The surface this binder covers is a strand with its backbone open for pairing, bordered by helices that display greasy and aromatic side chains. It belongs to a Gfo/Idh/MocA family oxidoreductase from Bacillota, and the sequence used here may be just one domain of that protein. The structures and the verdicts on binding below were all computed; none was measured at the bench.

Target: MEVIIMNVGFIGAGKVGCSFGKYFQEHKIQVTGFYSKSEDSSLAASNFTSSKQYLNLRELVDENDTIFITTPDGQIQEVWQKIKNYQIKNKLICHCSGAISSDIFSNIQDYGAYGYSVHPMFSISDKYNSYKKLKKSFIT
Starting binder: MTREELRRKYGIDQIEITPSNRIATPEQREAVEDKLKLIAHALSAEVEAAARAVDPNAEVDVEITQDEDGGPIRIQPN

Computed backbone of the complex, before any changes:
């Protein structure tokens, strides 16, 4: 029997991050916490998911083997430019935009990391109740 | 309600997991594949739950498909 260890940290504490955090926890994926430029947002997300509020981006990256960037589309490249210089070898780096090319993680292979786009086709309008709305509006 | 009716009424029918860059070796691809499967299963359960919330009597099956090794992974109602 194989046991998969997966620790997920979120960069971005909005509707998508909170929803994915809850989905992952409900399916036995460890969510360690949230970082956001807005400390109020990361605090709210960490309270919602009973996880850590990261105030230091490097700490979030260091503690997780899987990083989800759930910031607005315009910020994803900026986040990548910051974290690519951290120790990201063998880490899974994901963003959640359907409008951005998967090539946004420029030269990710040179850093030994693995980049993916994970984009839902749902409307997510409320970060505290969005998983309930996803259930009702599936795919709306 | 069928998948096509859900797609038509709500305009959404899948979650897609797409690689950012070409993965250089089978070993590198395998290193992440188990994690991608965990992510896909977590998200597929929510797709199924959402469909049942629209039509609780529907037989809803969610498929996870990947047309080629290292290609996009699709999570959608059957």
């Amino acid at each position: 029997m194989e046991v998969i260890i997966m620790n997920v940290g979120f960069i971005g504490a909005g509707k998508v991050g909170c929803s994915f955090g809850k989905y992952f926890q409900e399916h036995k994926i460890q969510v360690t916490g949230f970082y956001s430029k807005s400390e109020d947002s990361s605090l709210a997300a960490s309270n919602f998911t009973s996880s850590k509020q990261y105030l230091n981006l490097r700490e979030l990256v260091d503690e997780n083997d899987t990083i989800f960037i759930t910031t607005p589309d315009g910020q994803i490249q900026e986040v990548w430019q910051k974290i690519k210089n951290y120790q990201i070898k063998n880490k899974l780096i994901c963003h959640c935009s359907g409008a951005i090319s998967s090539d946004i993680f420029s030269n990710i292979q040179d850093y030994g990391a693995y980049g993916y786009s994970v984009h839902p086709m749902f409307s997510i309008s409320d970060k505290y109740n969005s998983y309930k709305k996803l259930k009702k509006s599936f795919i709306t | 309600m069928t998948r096509e009716e859900l797609r038509r009424k709500y305009g959404i029918d899948q979650i897609e997991i797409t690689p950012s860059n070409r993965i250089a070796t089978p070993e590198q691809r395998e290193a992440v594949e188990d994690k991608l499967k965990l992510i896909a299963h977590a998200l597929s359960a929510e797709v199924e739950a959402a469909a049942r919330a629209v039509d609780p009597n529907a037989e809803v099956d969610v498929e996870i498909t990947q047309d080629e090794d290292g290609g996009p992974i699709r999570i959608q109602p059957n």

The starting binder, a 78-residue minibinder, meets this surface with two elements. Its first strand, around Ile15 to Pro19, pairs backbone to backbone with the target strand that runs from Tyr114 to Pro120. Its second helix lies across the target's Met6, Phe20, Tyr23, Phe24 and Phe68, and binder Lys35 forms a salt bridge with target Asp65. This design was the first incumbent, and each candidate was compared with whichever design was the incumbent at the time.

The first candidate carried I12T. Ile12, at the end of the binder's first helix, packed against target Phe122. The mutation made the design more likely to bind, by the model, and it became the incumbent. Thr12 only grazed Met121, and the binder settled into a somewhat different pose. Since the residue lost a greasy contact, the visible contacts don't explain the gain.

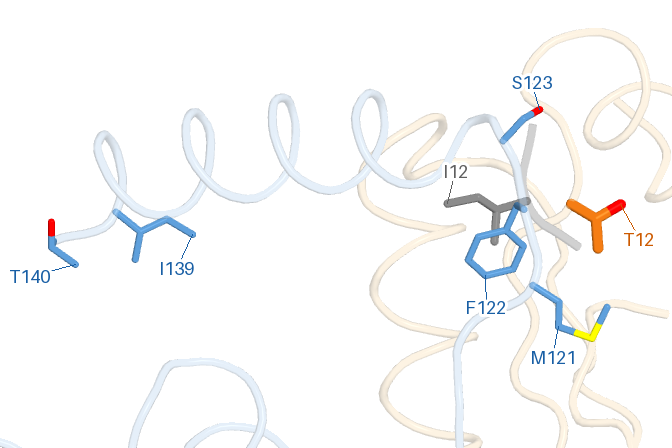
Close-up of I12T, with the old side chain in gray, the new one in orange and target residues Met121, Phe122, Ser123, Ile139 and Thr140 in blue. Each close-up shows one of several predicted models, with close polar atoms joined by dashes; the text follows the consensus of the predictions, so the two can differ.

H41E came next. His41, on the second helix, rested against target His27. Predicted binding was about level with the incumbent, which stayed in place. Glu41 made only a light contact with His27, and the pose moved. This position probably contributes little in either form.

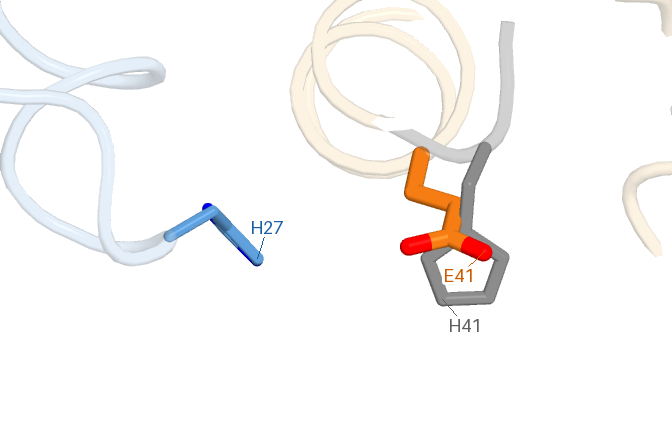
Close-up of H41E beside target residue His27.

Another candidate combined I39K + E46A + R52V, all on the second helix. Ile39 sat among target Met6, Phe24 and Phe68, Glu46 lay against Phe20 and Tyr23, and Arg52 had no lasting contact. The candidate underperformed the incumbent in silico by a wide margin and was dropped. The model gave no dependable placement, so there are no new contacts to interpret. A charged lysine suits a greasy pocket poorly, which may have contributed, but the three mutations can't be separated.

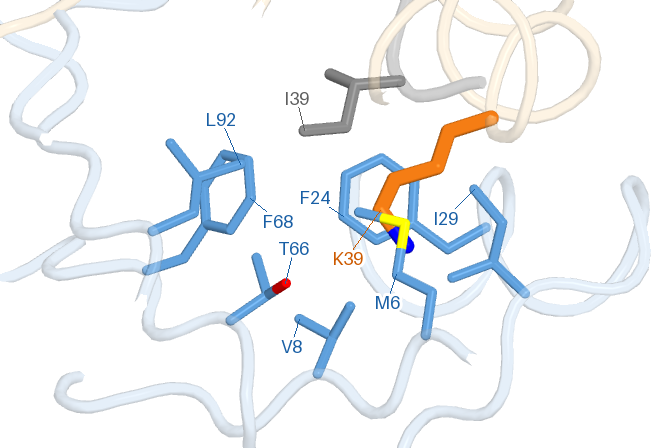
Close-up of I39K, laid onto the earlier design's pose, with target residues Met6, Val8, Phe24, Ile29, Thr66, Phe68 and Leu92.

G11R + E46L paired a change near the end of the first helix with one on the second. Gly11 had no steady contact, while Glu46 lay against target Phe20 and Tyr23. The modelled interaction got stronger, and both mutations were carried forward. Leu46 kept its two aromatic neighbors and added Phe122 and Ile124, while Arg11 only brushed Met121. In the shifted pose, binder Ile15 and Ala50 also reached Phe122, though Asp13 let go of it. A greasy leucine probably suits these neighbors better than a charged glutamate, but Arg11 may share the credit.

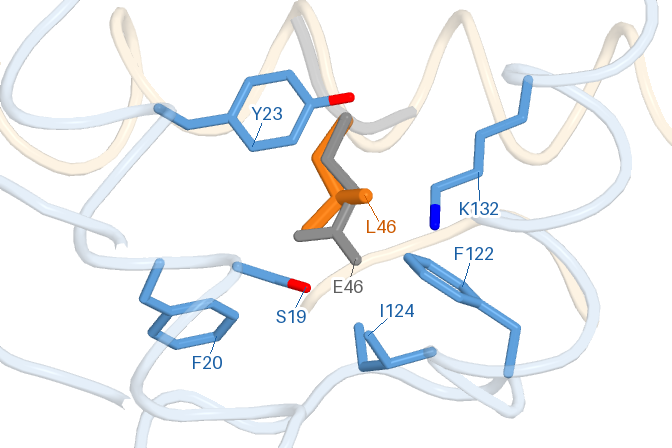
Close-up of E46L, with target residues Ser19, Phe20, Tyr23, Phe122, Ile124 and Lys132.

The candidate with Q14N + T18S altered the pairing strand and the loop leading into it. Gln14 paired through its backbone with target Met121 and also packed against it; Thr18 paired through its backbone with Ser117. Predicted binding hardly moved, and the incumbent stayed. Every one of those contacts survived. That fits a swap of one small polar side chain for another where the backbone does the pairing.

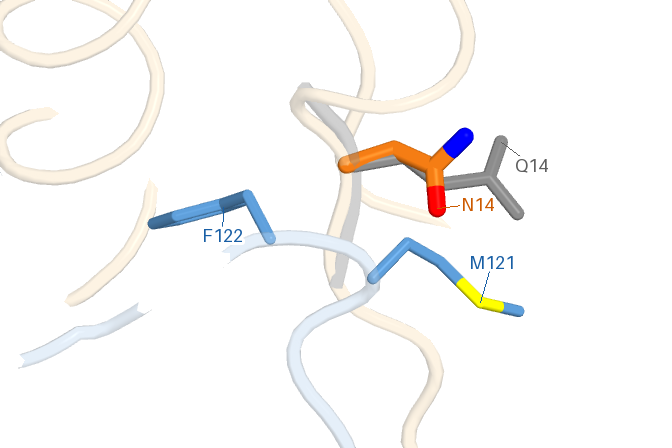
Close-up of Q14N, with target residues Met121 and Phe122.

K9R changed a first-helix residue that had no steady contact with the target. The candidate outperformed the incumbent in silico and replaced it. Arg9 still touched nothing steadily, although binder Asp13 regained its contact with Phe122. The positive charge was unchanged, and the contacts offer no clear reason for the gain.

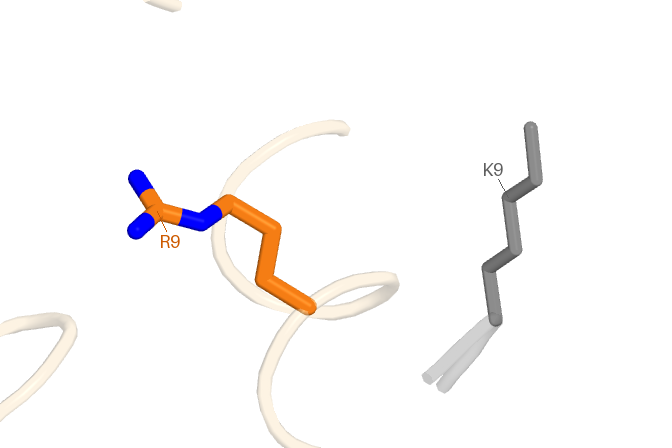
Close-up of K9R, with the old binder laid onto the new pose and no target residue near enough to be drawn.

A31V + I39H + L43I put three mutations on the second helix. Ala31 touched target Tyr114, Ile39 filled the space among Met6, Phe24 and Phe68, and Leu43 packed against Phe20 and Phe24. By the model, this candidate was far less likely to bind, and the incumbent held. Again no trustworthy pose emerged. Histidine is more polar than the isoleucine it replaced, a plausible problem in a greasy pocket, but the other two mutations could also be to blame.

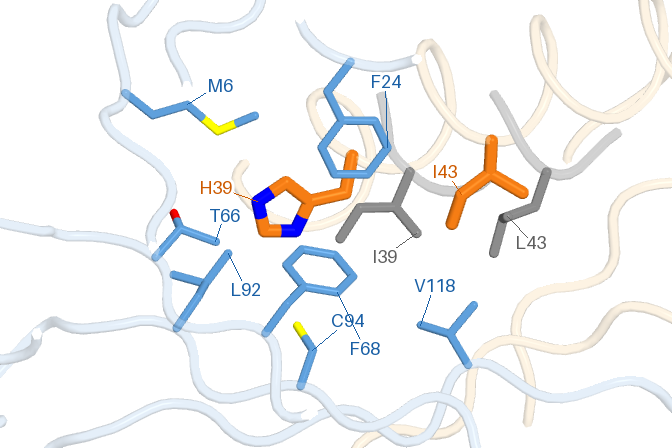
Close-up of I39H and L43I, with target residues Met6, Phe24, Thr66, Phe68, Leu92, Cys94 and Val118.

With R29E, a positive side chain on the second helix became a negative one. Arg29 had only skimmed target Tyr116. Predicted binding was essentially unchanged, and the incumbent remained. Glu29 had no steady contact at all, so the reversed charge probably had little nearby to act on.

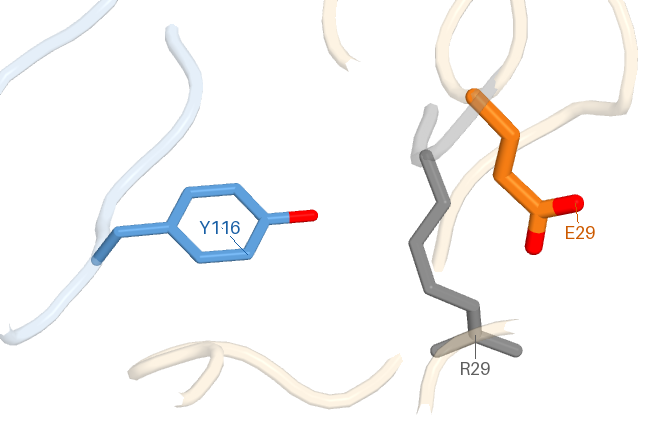
Close-up of R29E beside target residue Tyr116.

L38V + A50I altered two greasy positions on the second helix. Leu38 packed against target Met6 and Ile29, and Ala50 against Phe122 and Lys127. Predicted binding was weaker, and neither mutation was kept. Both new residues held the same neighbors, while binder Ala31 lost Tyr114. That one loss is thin evidence, so the cause remains open.

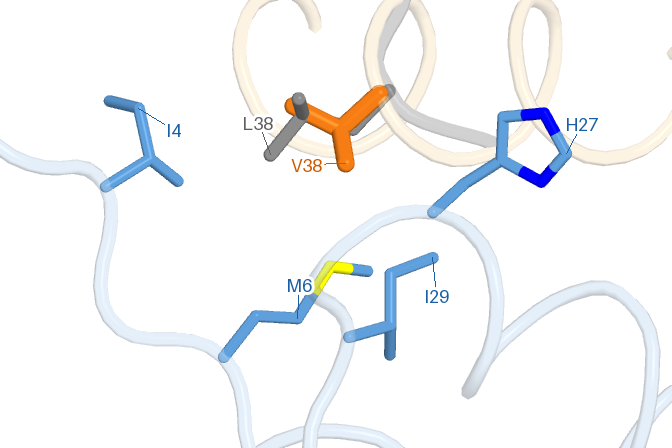
Close-up of L38V, with target residues Ile4, Met6, His27 and Ile29.

Q28A trimmed a polar side chain near the start of the second helix, where Gln28 lay against target Tyr114. The candidate matched the incumbent in silico and did not displace it. Ala28 still touched Tyr114, which suggests that the longer polar side chain added little here.

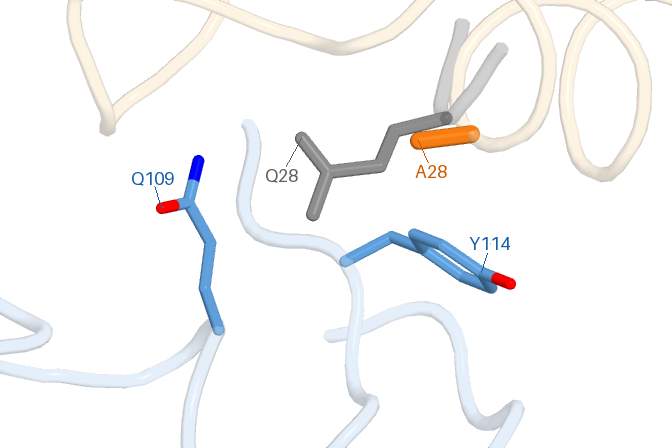
Close-up of Q28A, with target residues Gln109 and Tyr114.

D13N + Q14I + L36M spanned the loop before the strand and the second helix. Asp13 packed against target Phe122, Gln14 paired with and packed against Met121, and Leu36 leaned on Tyr116. The model predicted stronger binding, and all three mutations joined the incumbent. Asn13 and Ile14 kept their contacts, and Met36 touched Leu92 as well as Tyr116. Elsewhere, binder Ile17 gained Tyr116, and Asn21 reached Gln109 and hydrogen-bonded to the backbone of Gly115. Against that, Ser20 lost Phe105 and Tyr116, and Gln28 lost Tyr114. A greasy isoleucine beside Met121 may have helped, but the three effects can't be told apart.

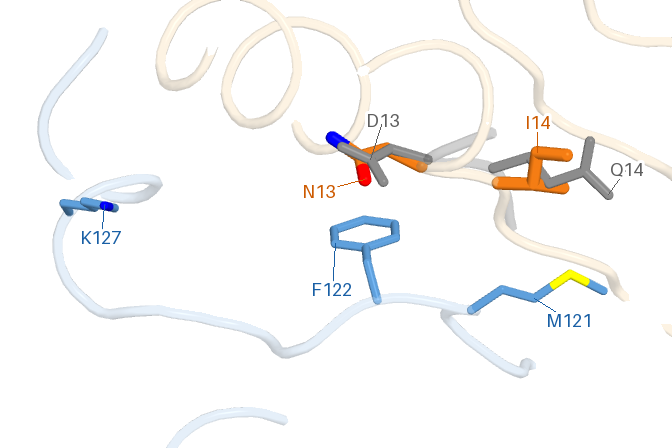
Close-up of Q14I and D13N, with target residues Met121, Phe122 and Lys127.

P19A + L38I + A45S touched the strand once and the second helix twice. Pro19 packed against target Tyr116, Leu38 against Ile4, and Ala45 against Tyr23. The modelled interaction was neither clearly stronger nor weaker, so the incumbent stayed. Ala19 kept Tyr116, Ile38 met Met6 and Ile29 as well as Ile4, and Ser45 kept Tyr23 while adding a hydrogen bond to His27. Binder Ala49 lost Tyr131. The small gains and losses may have offset one another.

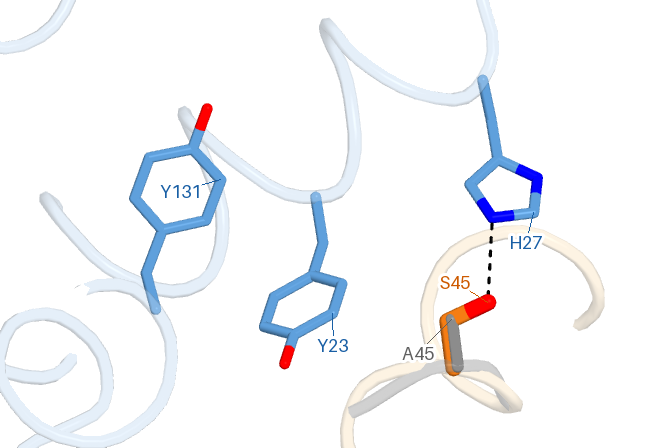
Close-up of A45S, with target residues Tyr23, His27 and Tyr131.

I17N changed a single residue in the middle of the strand, where Ile17 packed against target Tyr116 and Val118. Predicted binding was much weaker, and the incumbent was retained. Asn17 paired through its backbone with Gly115 and kept Tyr116, but lost Val118. The pose shifted: Asn13 left Phe122, and Ile14 gave up both its pairing and its packing with Met121, though Leu38 gained Met6 and Ile29. A polar side chain is probably a poor replacement for a greasy one against Val118.

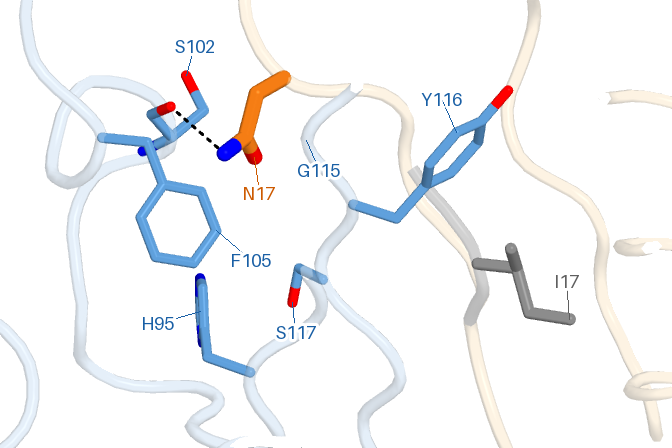
Close-up of I17N, with the old binder laid onto the new pose and target residues His95, Ser102, Phe105, Gly115, Tyr116 and Ser117.

Y10F + I15E + A42P affected three separate regions. Tyr10 had no steady contact, Ile15 packed against target Pro120 and Phe122, and Ala42 against Phe24 and His27. This candidate was less likely to bind, by the model, and was set aside. Phe10 now packed against Phe122, and Pro42 kept its neighbors and added Tyr23. Along the strand, though, the pairing moved: Glu15 paired with Ser117, and Arg11 took over the pairing with Met121 from Ile14. Thr12 gained His119, while Asn13 lost Phe122. A charged glutamate in a greasy spot may have driven the shift, but the mutations came together.

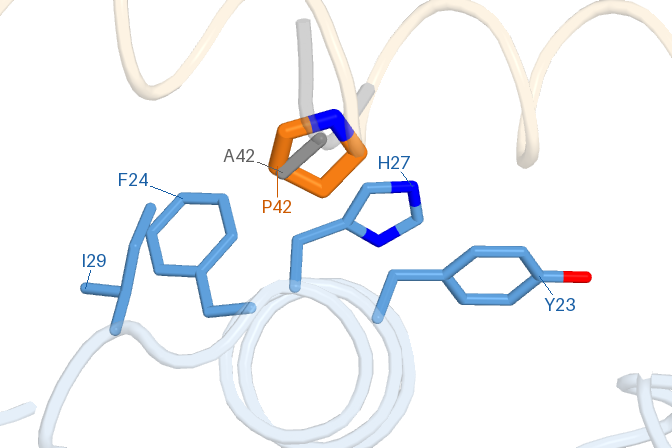
Close-up of A42P, with target residues Tyr23, Phe24, His27 and Ile29.

N21Q lengthened a loop side chain. Asn21 packed against target Ile108 and Gln109 and hydrogen-bonded to the backbone of Ala113 and Gly115. The result was on par with the incumbent, which stayed. Gln21 kept Ile108 and hydrogen-bonded to the backbone of Phe105 instead, while binder Gln28 and Val47 picked up Tyr114 and Phe122. Both side chains are polar and uncharged, which may be why the swap was tolerated.

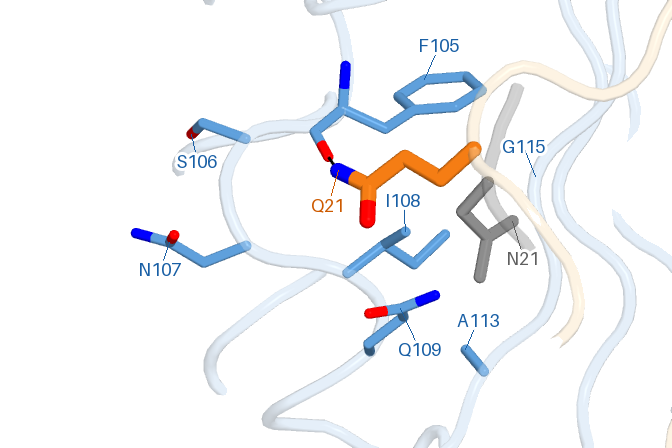
Close-up of N21Q, with target residues Phe105, Ser106, Asn107, Ile108, Gln109, Ala113 and Gly115.

I15L + T18D + K35D changed two strand residues and one on the second helix. Ile15 packed against target Pro120 and Phe122, Thr18 paired through its backbone with Ser117, and Lys35 lay against Met6 and Leu92 while forming its salt bridge with Asp65. Predicted binding fell sharply, and the incumbent was kept. No reliable pose came out. Asp35 would replace an attraction to Asp65 with a repulsion between like charges, a likely problem, though not one isolated from the other two mutations.

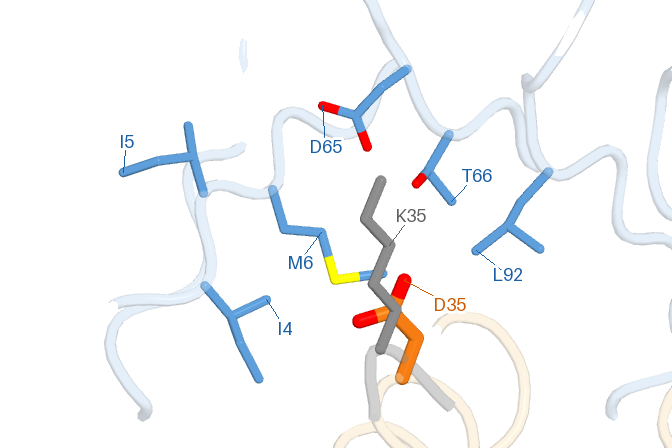
Close-up of K35D, laid onto the earlier design's pose, with target residues Ile4, Ile5, Met6, Asp65, Thr66 and Leu92.

N21Q + I39P + A49V revisited the loop along with two helix positions. Asn21 had the contacts already described, Ile39 filled its pocket of Met6, Phe24 and Phe68, and Ala49 packed against target Tyr128 and Tyr131. The candidate fell far behind the incumbent in silico, and none of it was kept. The model could not place it dependably. N21Q alone had made little difference, so suspicion falls on I39P and A49V, without separating them.

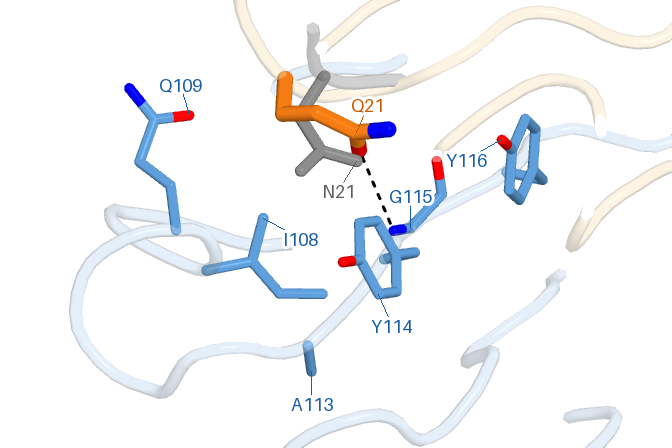
Close-up of N21Q, with target residues Ile108, Gln109, Ala113, Tyr114, Gly115 and Tyr116.

E16Y + N21E + M36F again mixed strand, loop and helix. Glu16 paired through its backbone with target His119 and packed against Met121, Asn21 held its loop contacts, and Met36 lay against Leu92 and Tyr116. The modelled interaction got much weaker, leaving the incumbent unchanged. Tyr16 kept its contacts and Phe36 added Val118, but Glu21 lost both hydrogen bonds to the target backbone. Binder Ile14, Ile15 and Ile23 lost Met121, Phe122 and Tyr114 respectively, while Leu38 gained Ile29. The negative charge on Glu21 may suit this loop badly, but the other two mutations could be just as responsible.

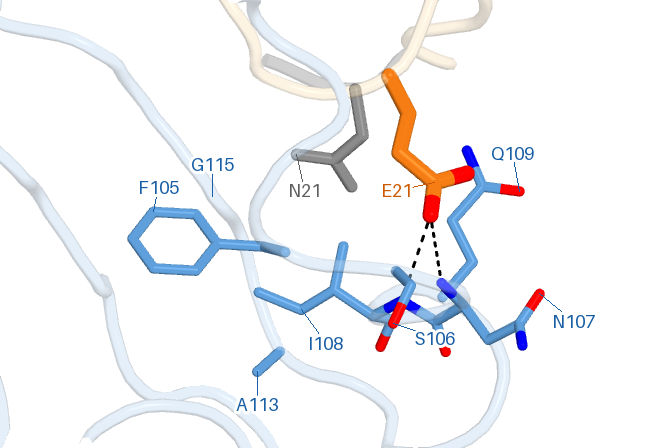
Close-up of N21E, with target residues Phe105, Ser106, Asn107, Ile108, Gln109, Ala113 and Gly115.

I15M tested Ile15 alone, at its place against target Pro120 and Phe122. Predicted binding was far weaker, and the incumbent stood. Met15 kept Pro120 but lost Phe122. Nearby, Asn13 also lost Phe122, and both Ile14 and Glu16 lost Met121; Met36 gained Cys94. Both side chains are greasy, so the difference probably lies in size and shape rather than polarity.

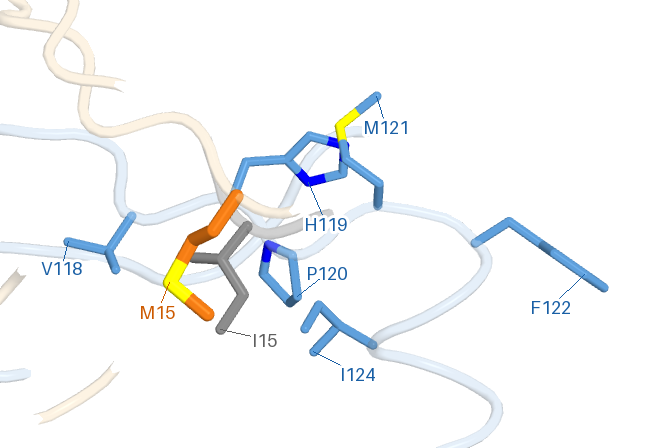
Close-up of I15M, with target residues Val118, His119, Pro120, Met121, Phe122 and Ile124.

The best design overall was therefore the incumbent built up from K9R, G11R, I12T, D13N, Q14I, L36M and E46L. By the model, it is far more likely to bind than the starting design.

Final binder: MTREELRRRYRTNIIEITPSNRIATPEQREAVEDKMKLIAHALSALVEAAARAVDPNAEVDVEITQDEDGGPIRIQPN

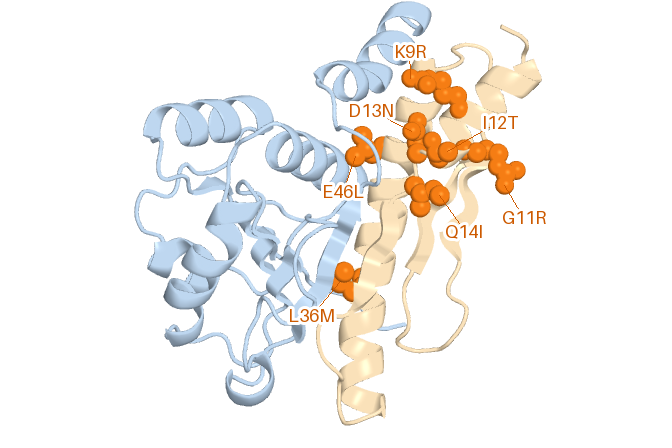
The whole final complex, with the target in pale blue, the binder in pale orange and the side chains that differ from the start as orange spheres.

For this target, the predictions favor a binder that pairs a strand with the target's Tyr114 to Pro120 strand and lays a mostly greasy helix over its aromatic side chains. On the strand, Ile15 and Ile17 look most demanding. Single mutations to methionine at 15 and asparagine at 17 each cost a great deal, so the predictions favor keeping isoleucine at both. Position 14 tolerated asparagine alongside T18S, and isoleucine there was part of a gain.

On the helix, position 39 faces Met6, Phe24 and Phe68. Lysine, histidine and proline there all appeared in candidates that fared far worse, always with other mutations, so keeping isoleucine is the cautious choice. Position 46, near Phe20 and Tyr23, seems to favor leucine over glutamate, though that gain was shared with G11R. Lys35 is best kept positive opposite Asp65, and Asn21 polar and uncharged, since glutamine alone was tolerated there; the evidence against aspartate at 35 and glutamate at 21 comes only from combinations.

Positions 28, 29 and 41 each took a single mutation with little predicted effect, which leaves them freer for other needs. The gains from I12T and K9R are worth keeping, but their contacts don't explain them, so they make weak general rules. What the predictions most clearly advise against is a polar residue at 17 or a reshaped side chain at 15; charge in the greasy pocket around position 39 is a reasonable further caution, not a proven one.